The surface covered by the binder lay on a bacterial NUDIX hydrolase, where a strand bearing phenylalanines and an aspartate ran beside a methionine-rich helical stretch near the C terminus. The starting design was a three-helix minibinder of 67 residues.

Target sequence: MQAVEETMPIHRVRAILLTDEGKVLFIKRVKPHKQDPYWVAPGGGVEDYDKSLHDALARELAEELGAEYEILFDAFTLEHHKGGKDLIEHFFVCRLHDYDISLRTGPEFDDPSRGEFVPDAVDLTEDAIESINIKTEELRDWLIANLHMLRMLQQMR

Starting binder sequence: MEPVEKLSEEEIEEIAERVLGVAGNNEAAIEKQIQALEVMIRRAAGNEEMRENLEAILRAALRIVGR

Modelled complex:
């Protein structure tokens, strides 16, 4: 009997980090020998030892940014198929209180072949969002469609 | 620092639909987004205009899901 095991999707978590100053914090990627940088929401893959999506996000943001933040609500999910696997990316709207990249611990930050991982706070405006190469287009489109809500939420104290 | 704007009824309805959109028809996911709105309302207690916006959004979300 040929058992066709159901492929388990790969889960990733991503934070839409709203700052107190009307901005959203991305990681700007500058790769060696690449002409154009691109911007991604901070986050990464869920690991087997993570207890929940929220725990995975906390781990990733600690590794990437040393961030102090809180999750406000689920933004959207992005499901796509790549490399023979189903990928599910979970986006969370978050309020960023502080970050400190001197606390970074991820191994990719010490590997020159991976290029640079630069925190870059971008104005939460249509013009600013459209002016940069955000990966993916779905995130860019979601941000633009929700600008008014997001700007209101940034004023929470 | 920008002032908190009072939302129009149209904006309130649109935001409520977007907050619920991730949940689709999943009852547990709907409840999670509603609970998130309730938590945000409690956190906004010191900002009356923000609280009023969030409460209006919650009321709209409850209408959309039939509560």
């Amino acid at each position: 009997m040929q058992a066709v095991e159901e492929t388990m999707p790969i889960h990733r978590v991503r934070a839409i980090l709203l700052t107190d100053e009307g901005k959203v914090l991305f990681i700007k990627r500058v790769k060696p020998h690449k002409q154009d940088p691109y911007w991604v929401a901070p986050g990464g893959g869920v690991e087997d030892y993570d207890k929940s999506l929220h725990d995975a996000l906390a781990r990733e943001l600690a590794e990437e940014l040393g961030a102090e933040y809180e999750i406000l609500f689920d933004a959207f999910t992005l499901e796509h198929h790549k490399g023979g696997k189903d990928l599910i990316e979970h986006f969370f709207v978050c309020r960023l209180h502080d970050y400190d990249i001197s606390l970074r611990t991820g191994p990719e930050f010490d590997d020159p072949s991976r290029g640079e991982f630069v925190p870059d706070a971008v104005d939460l405006t249509e013009d600013a969002i459209e002016s940069i190469n955000i990966k993916t287009e779905e995130l860019r489109d979601w941000l633009i469609a929700n600008l008014h809500m997001l700007r209101m939420l940034q004023q929470m104290r | 620092m920008e002032p908190v704007e009072k939302l129009s009824e149209e904006e309130i309805e649109e935001i409520a639909e977007r907050v619920l959109g991730v949940a689709g028809n999943n009852e547990a996911a709907i409840e999670k987004q509603i609970q998130a709105l309730e938590v945000m309302i409690r956190r906004a207690a010191g900002n009356e205009e923000m609280r009023e916006n969030l409460e209006a959004i919650l009321r709209a979300a409850l209408r959309i899901v039939g509560r």

Nothing was measured experimentally; all structures and binding effects were computed predictions. Each design was compared with the parent sequence, the best one up to that point. Below, residues numbered up to 67 are the binder's, and those numbered 70 or higher are the target's.

## Design 1: positions 22 and 32

The first replacements were V to P at position 22 and K to Q at position 32. V22, in the first helix, had rested on the target's D74, A75 and F76, while K32, in the second, formed a salt bridge with D74. Computed binding went down, and the binder could not be placed reliably. Proline may have distorted its helix, though its effect was not separated from the loss of charge.

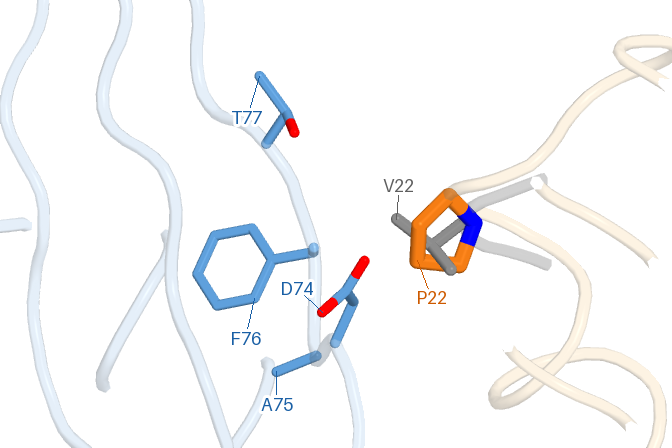
V to P at position 22 is shown near target D74, A75, F76 and T77, with the old side chain gray, the new one orange and target residues blue. Only one of the repeated predictions is pictured each time, with dashes for its possible hydrogen bonds; a bond that most other predictions lack is treated as absent in the text.

## Design 2: positions 11 and 15

E to H at position 11 and I to L at position 15 both altered the first helix. E11 had hydrogen-bonded to target H148, and I15 had touched M149. This design was predicted to bind far more weakly. No dependable pose emerged, so disruption of the hydrogen bond was only a possible cause.

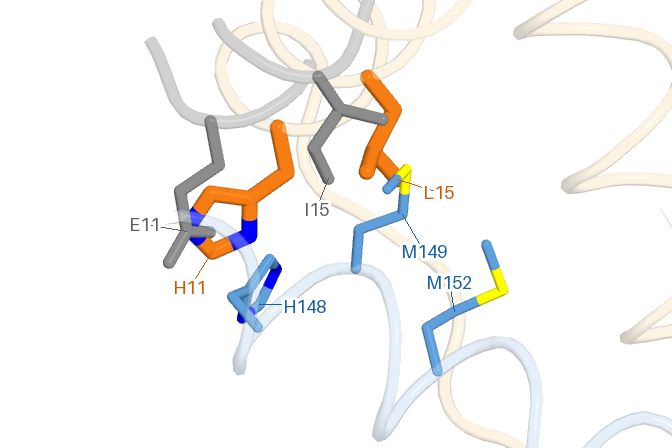
I to L at position 15 and E to H at position 11 appear beside target H148, M149 and M152.

## Design 3: positions 2 and 33

E to I at position 2 was paired with Q to M at position 33. In the opening loop, E2 had made a salt bridge to target R151 and a backbone hydrogen bond to Q155; Q33, in the second helix, bonded to the backbone of D74. The pair was predicted to diminish binding sharply. The pose was uncertain, but neither hydrophobic side chain could be expected to reproduce the polar interactions.

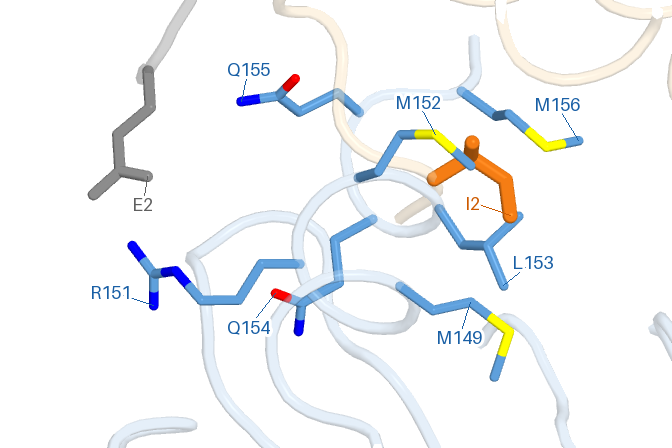
E to I at position 2 is laid onto the parent's pose, near target R151, M152 and Q155.

## Design 4: positions 2 and 43

Next came E to W at position 2 and R to D at position 43. E2 had paired with target R151, while R43, in the second helix, paired with E70 and leaned on M156. Computed binding went far down, with no trustworthy pose. Both salt bridges were forfeited, and aspartate may also have repelled E70.

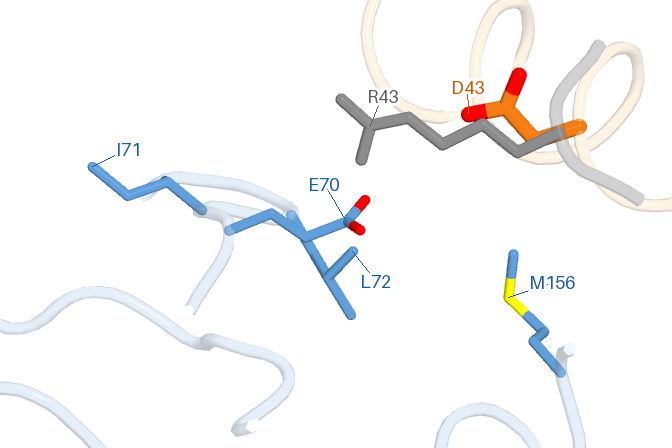
R to D at position 43 is drawn with target E70, I71, L72 and M156.

## Design 5: positions 36 and 43

The second helix received A to K at position 36 and R to Y at position 43. A36 had sat against target F73, and R43 against E70 and M156. The result was predicted to bind much more weakly. Its placement was unresolved, but a long, charged lysine plausibly fitted poorly against the phenylalanine ring.

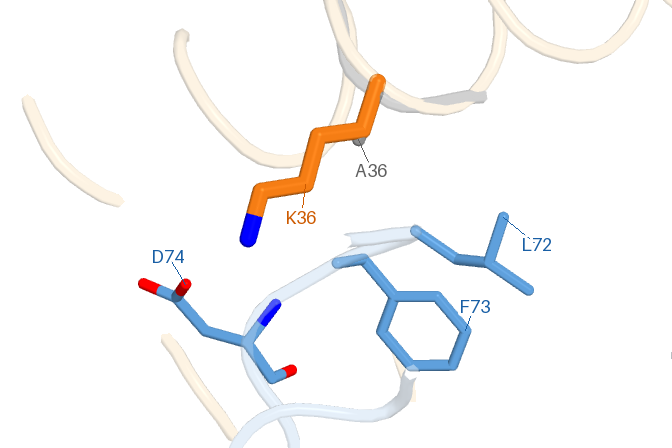
A to K at position 36 is overlaid on the parent's pose beside target L72, F73 and D74.

## Design 6: positions 32 and 50

K to Q at position 32 returned, now with M to I at position 50. K32 had paired with target D74, and M50, in the third helix, had touched M152, Q155 and M156. Computed binding went up, and both replacements were carried forward.

The binder shifted, with Q32 on F76 and I50 on M152 and M156. Along the first helix, I15 now met H148, V19 met M149 and V22 met D141, while the opening loop lost its backbone bonds to Q155 and its contact with H148. The new seating may have supplied the gain, which neither replacement could claim alone. Glutamine at 32 was evidently tolerable, casting more suspicion on the proline in design 1.

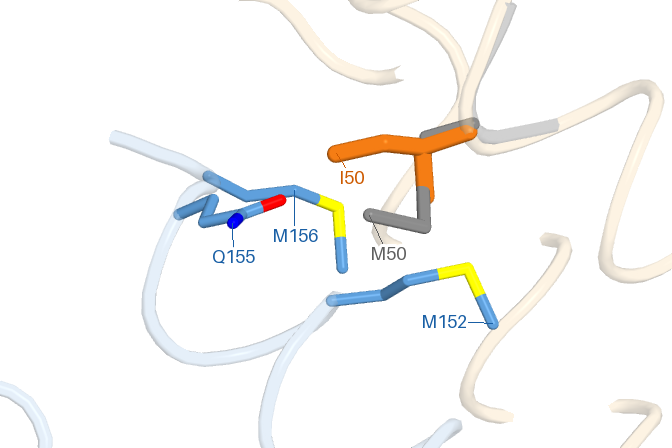
M to I at position 50 is shown with target M152, Q155 and M156, the earlier binder laid onto this design's pose.

## Design 7: positions 18, 40 and 57

Each helix took one replacement: R to Q at position 18, M to F at position 40 and I to L at position 57. R18 had formed a salt bridge with target E126, M40 had lain against F73 and M149, and I57 had grazed M149 and M152. Together they were predicted to diminish binding.

Q18 bonded to the backbone of I144, F40 added contacts with L150 and L153, and L57 only brushed M149. The larger ring's contacts perhaps failed to offset losing the salt bridge and the contact between binder A36 and target F73.

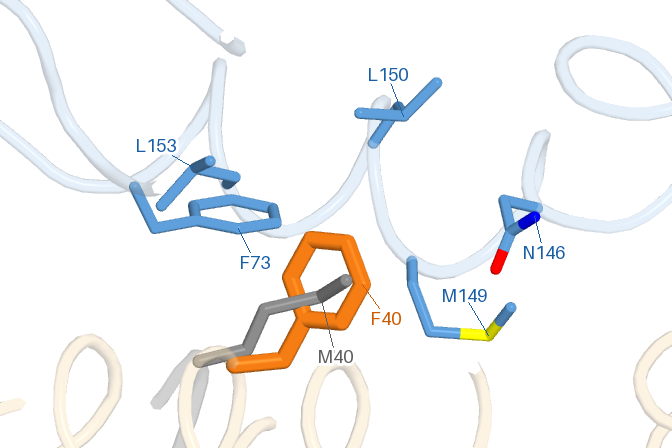
M to F at position 40 appears among target F73, N146, M149, L150 and L153.

## Design 8: positions 36, 43, 54 and 59

This design combined A to V at position 36, R to L at position 43, L to F at position 54 and R to E at position 59. A36 had touched target F73. R43 had engaged E70 and L72, but lay near the similarly charged R95. In the third helix, L54 had contacted M149 and M152, while R59 had no stable partner. The design was predicted to bind more tightly and became the parent sequence.

V36 reached both F73 and A75, L43 lay on L72 and F73, and F54 kept both methionines. E59 stayed unengaged, and binder V4 picked up M152. Fuller hydrophobic coverage of F73 and relief of repulsion from R95 may have outweighed the lost salt bridge to E70, though no replacement was isolated.

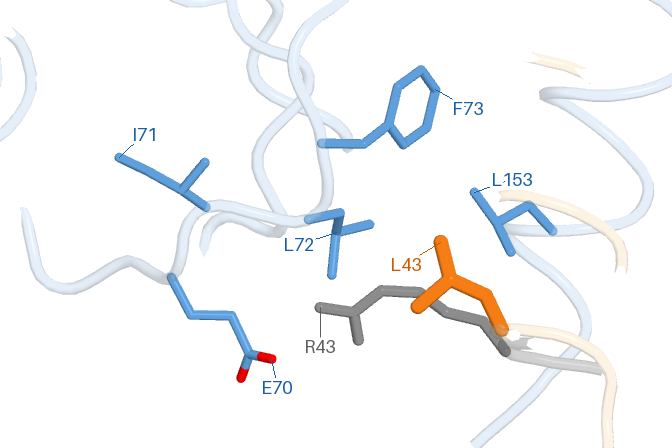
R to L at position 43 is shown with target E70, I71, L72, F73 and L153.

## Design 9: positions 18, 36 and 44

R to M at position 18 accompanied V to M at position 36 and A to Y at position 44. R18 had paired with target E126 and touched A145, V36 had covered F73 and A75, and A44, in the second helix, had met M156. Computed binding went down steeply, leaving no credible pose. Larger side chains at 36 and 44 may have crowded the interface, while methionine at 18 could form no salt bridge.

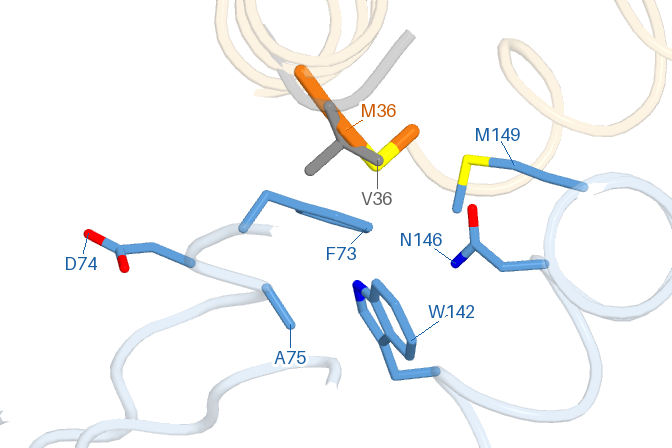
V to M at position 36 is drawn near target F73, A75, W142 and M149.

## Design 10: position 1

The sole replacement was M to R at position 1, where methionine had made no lasting target contact. It was predicted to boost binding and was kept. R1 hydrogen-bonded to the backbones of target Q155 and R157 and lay against R157. Arginine's long reach and hydrogen-bond donors probably suited the exposed end of the target chain.

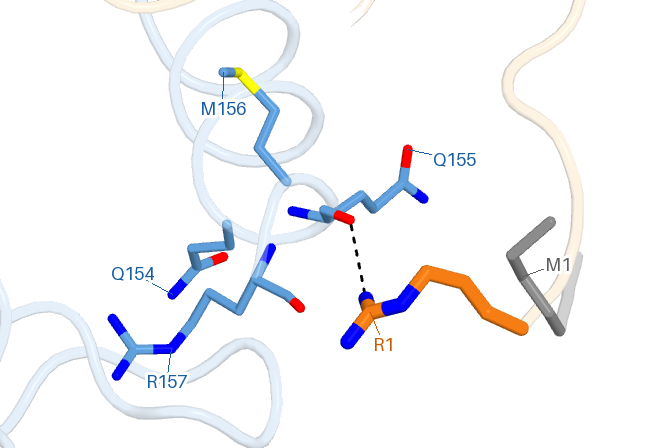
M to R at position 1 appears beside target Q154, Q155, M156 and R157.

## Design 11: positions 2 and 47

Two loops changed, through E to P at position 2 and N to Y at position 47. E2 no longer had a regular partner, and N47 only skimmed target M156. Computed binding went up, so both entered the parent sequence.

Y47 lay against M156 and bonded to the backbone of R157. P2 remained unengaged, and binder M40 lost a contact with L150. Tyrosine's mix of packing and hydrogen bonding was the likelier explanation, although proline might have helped by stiffening its loop.

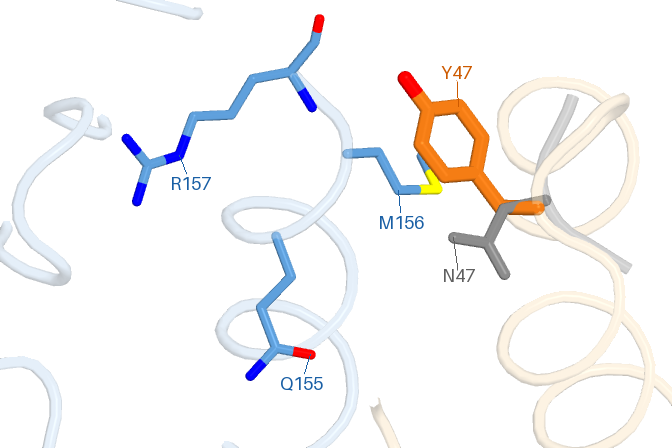
N to Y at position 47 is shown with target Q155, M156 and R157.

## Design 12: positions 4, 33, 43 and 57

The replacements were V to A at position 4, Q to H at position 33, L to I at position 43 and I to A at position 57. V4 had touched target Q155, Q33 had hydrogen-bonded to W142 and N146, L43 had met F73 and L153, and I57 had met M149. This combination was predicted to bind far more weakly.

H33 touched W142 without either hydrogen bond, neither alanine held a contact, and binder V19 lost M149. I43 kept both of leucine's partners and added M156, so the missing bonds and thinner packing seemed the more probable causes.

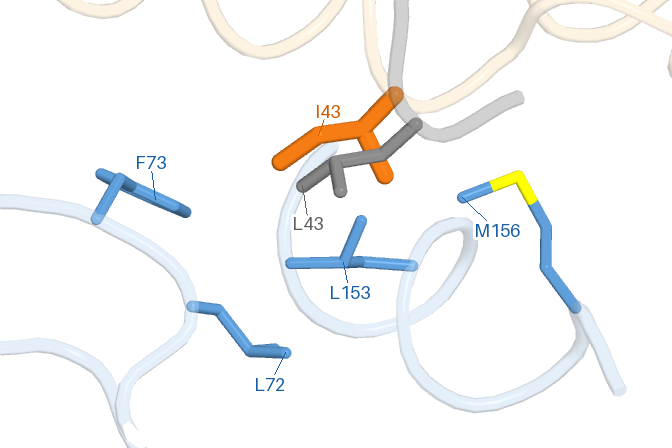
L to I at position 43 is drawn among target L72, F73, L153 and M156.

## Design 13: positions 1, 4, 37 and 44

R to K at position 1 and V to M at position 4 came with L to A at position 37 and A to I at position 44. In this parent sequence, R1 had no persistent contact and V4 touched target Q155; in the second helix, L37 rested on M149 and A44 grazed M156. The set was predicted to diminish binding greatly. Without a reliable pose, lost packing at 37 and crowding at 44 remained conjectures.

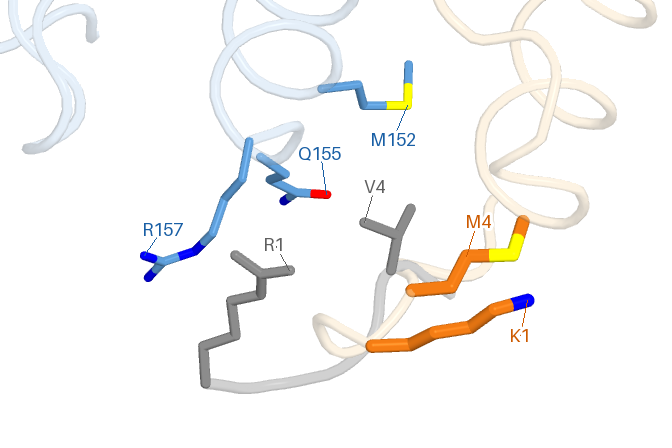
V to M at position 4 and R to K at position 1 appear near target M152, Q155 and R157.

## Design 14: positions 47 and 53

Y to M at position 47 was combined with N to T at position 53. Y47 had engaged target M156 and the backbone of R157, while N53, in the third helix, touched M152. Computed binding went down. M47 and T53 retained the methionine contacts, but the hydrogen bond vanished and binder I50 lost M152. This was consistent with tyrosine offering more than hydrophobic bulk, though threonine may have shared responsibility.

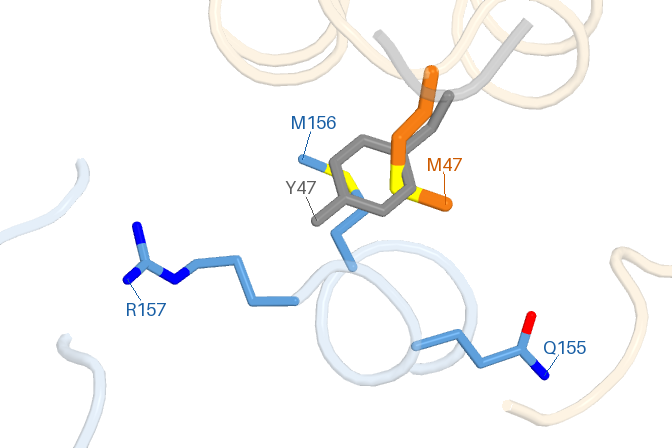
Y to M at position 47 is shown beside target Q155, M156 and R157.

## Design 15: positions 39, 48 and 67

This design made V to S at position 39, E to P at position 48 and R to Q at position 67. V39, in the second helix, had touched target F73; the other two had no regular partners. It was predicted to bind more tightly, and all three were retained.

S39 still touched F73, P48 and Q67 remained unengaged, and binder I50 exchanged M152 for Q155. These contacts did not explain the gain. Proline might have steadied the start of the third helix.

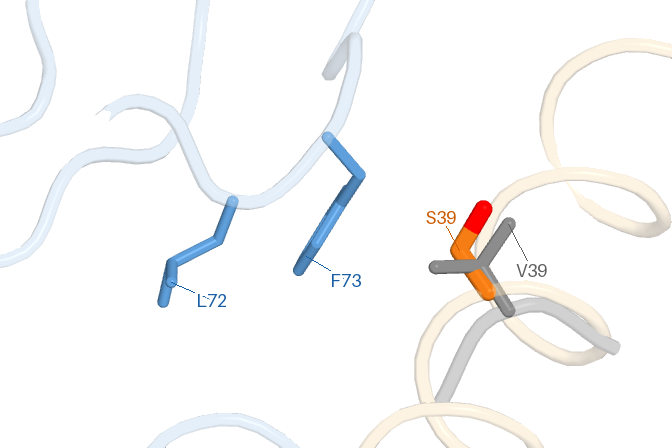
V to S at position 39 is drawn with target L72 and F73.

## Design 16: positions 32 and 37

Aromatic rings arrived through Q to F at position 32 and L to Y at position 37. Q32 had lain on target F76 and bonded to the backbone of T77, and L37 had touched M149. Computed binding went down by a large margin.

F32 spread over D74, A75 and F76, while Y37 kept M149 and bonded to N146. Binder I50 regained M152, but the T77 bond disappeared, and L7, V19 and S39 lost M152, M149 and F73, respectively. The rings may have made local contacts at the expense of the wider fit.

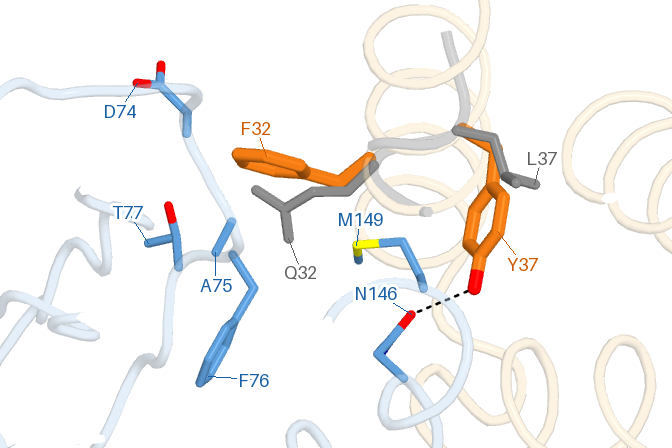
Q to F at position 32 and L to Y at position 37 appear with target D74, A75, F76, T77, N146 and M149.

## Design 17: position 15

I to L at position 15 was tried alone, where isoleucine had rested on target H148. Computed binding was essentially unchanged, and the parent sequence stayed. L15 kept H148, while binder L7 lost M152 and I50 traded Q155 for M152. The two isomers seemed interchangeable here, pointing to histidine at 11 as the problem in design 2, although that parent had a different pose.

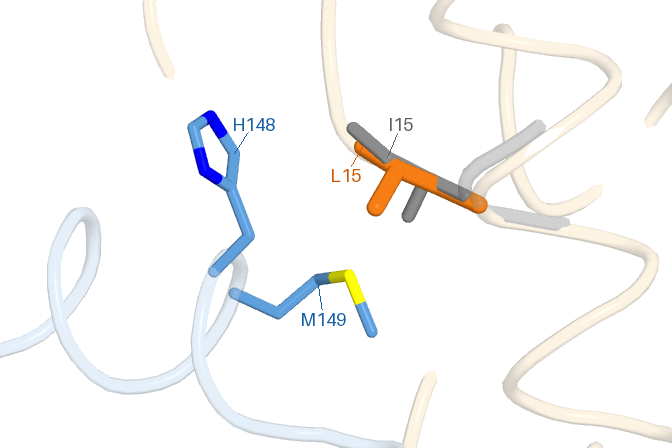
I to L at position 15 is shown near target H148 and M149.

## Design 18: positions 23 and 42

A to Q at position 23, in the first helix, joined R to E at position 42, in the second. Neither original residue had consistently touched the target. The pair was predicted to diminish binding. Q23 brushed target W142, E42 stayed unengaged, and binder V19 and I50 gained N146 and M152, respectively. The contacts offered no clear reason for the decline.

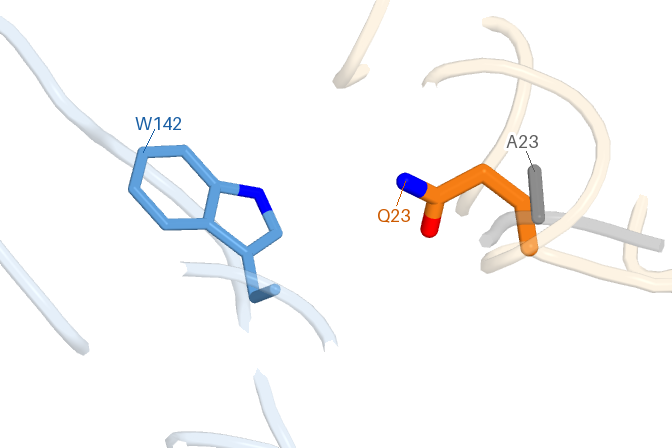
A to Q at position 23 is drawn beside target W142.

## The resulting binder and what the predictions favored

Design 15 was the best overall, carrying the replacements from designs 6, 8, 10, 11 and 15. It was predicted to bind far more tightly than the starting design, with a confidently modelled interface.

Final binder sequence: RPPVEKLSEEEIEEIAERVLGVAGNNEAAIEQQIQVLESMIRLAAGYPEIRENFEAILEAALRIVGQ

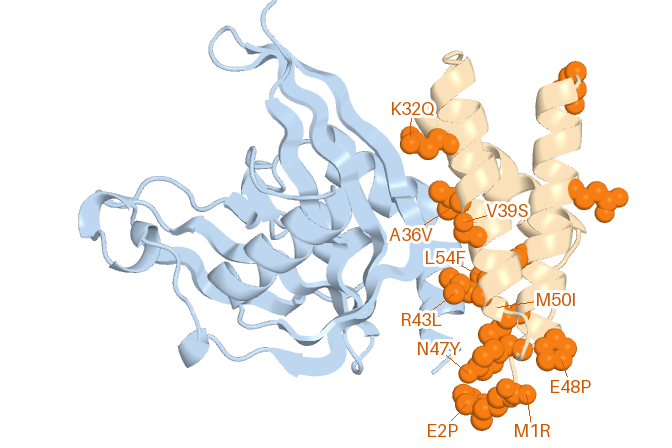
The whole final complex is shown with the target pale blue, the binder pale orange and side chains that differ from the start as orange spheres.

The predictions favored a mostly hydrophobic face over target F73, M149, M152 and M156. Binder V36, M40 and L43, with the small S39, surrounded F73. V19, L37, M40, F54 and I57 covered M149, while L7, N53 and F54 met M152, and A44, Y47 and I50 met M156. Either isoleucine or leucine at 15 served against H148.

Around that face, they favored residues able to hydrogen-bond: glutamine at 32 for the backbone of target T77, glutamine at 33 for W142 and N146, and tyrosine at 47 for the C-terminal backbone, at M156 in the final model. Arginine at 1 gave the only predicted gain traced to a single replacement, although its contacts did not persist. Both designs that removed arginine at 18 lowered computed binding.

The predictions argued against proline within the first helix at 22, long side chains at 36, bulk at 44, aromatic rings at 32 and 37 together, and trimming 37 or 57 to alanine. These cautions all came from combined replacements and so remained inferences. Overall, the modelled target preferred snug hydrophobic packing that left the surrounding hydrogen bonds intact.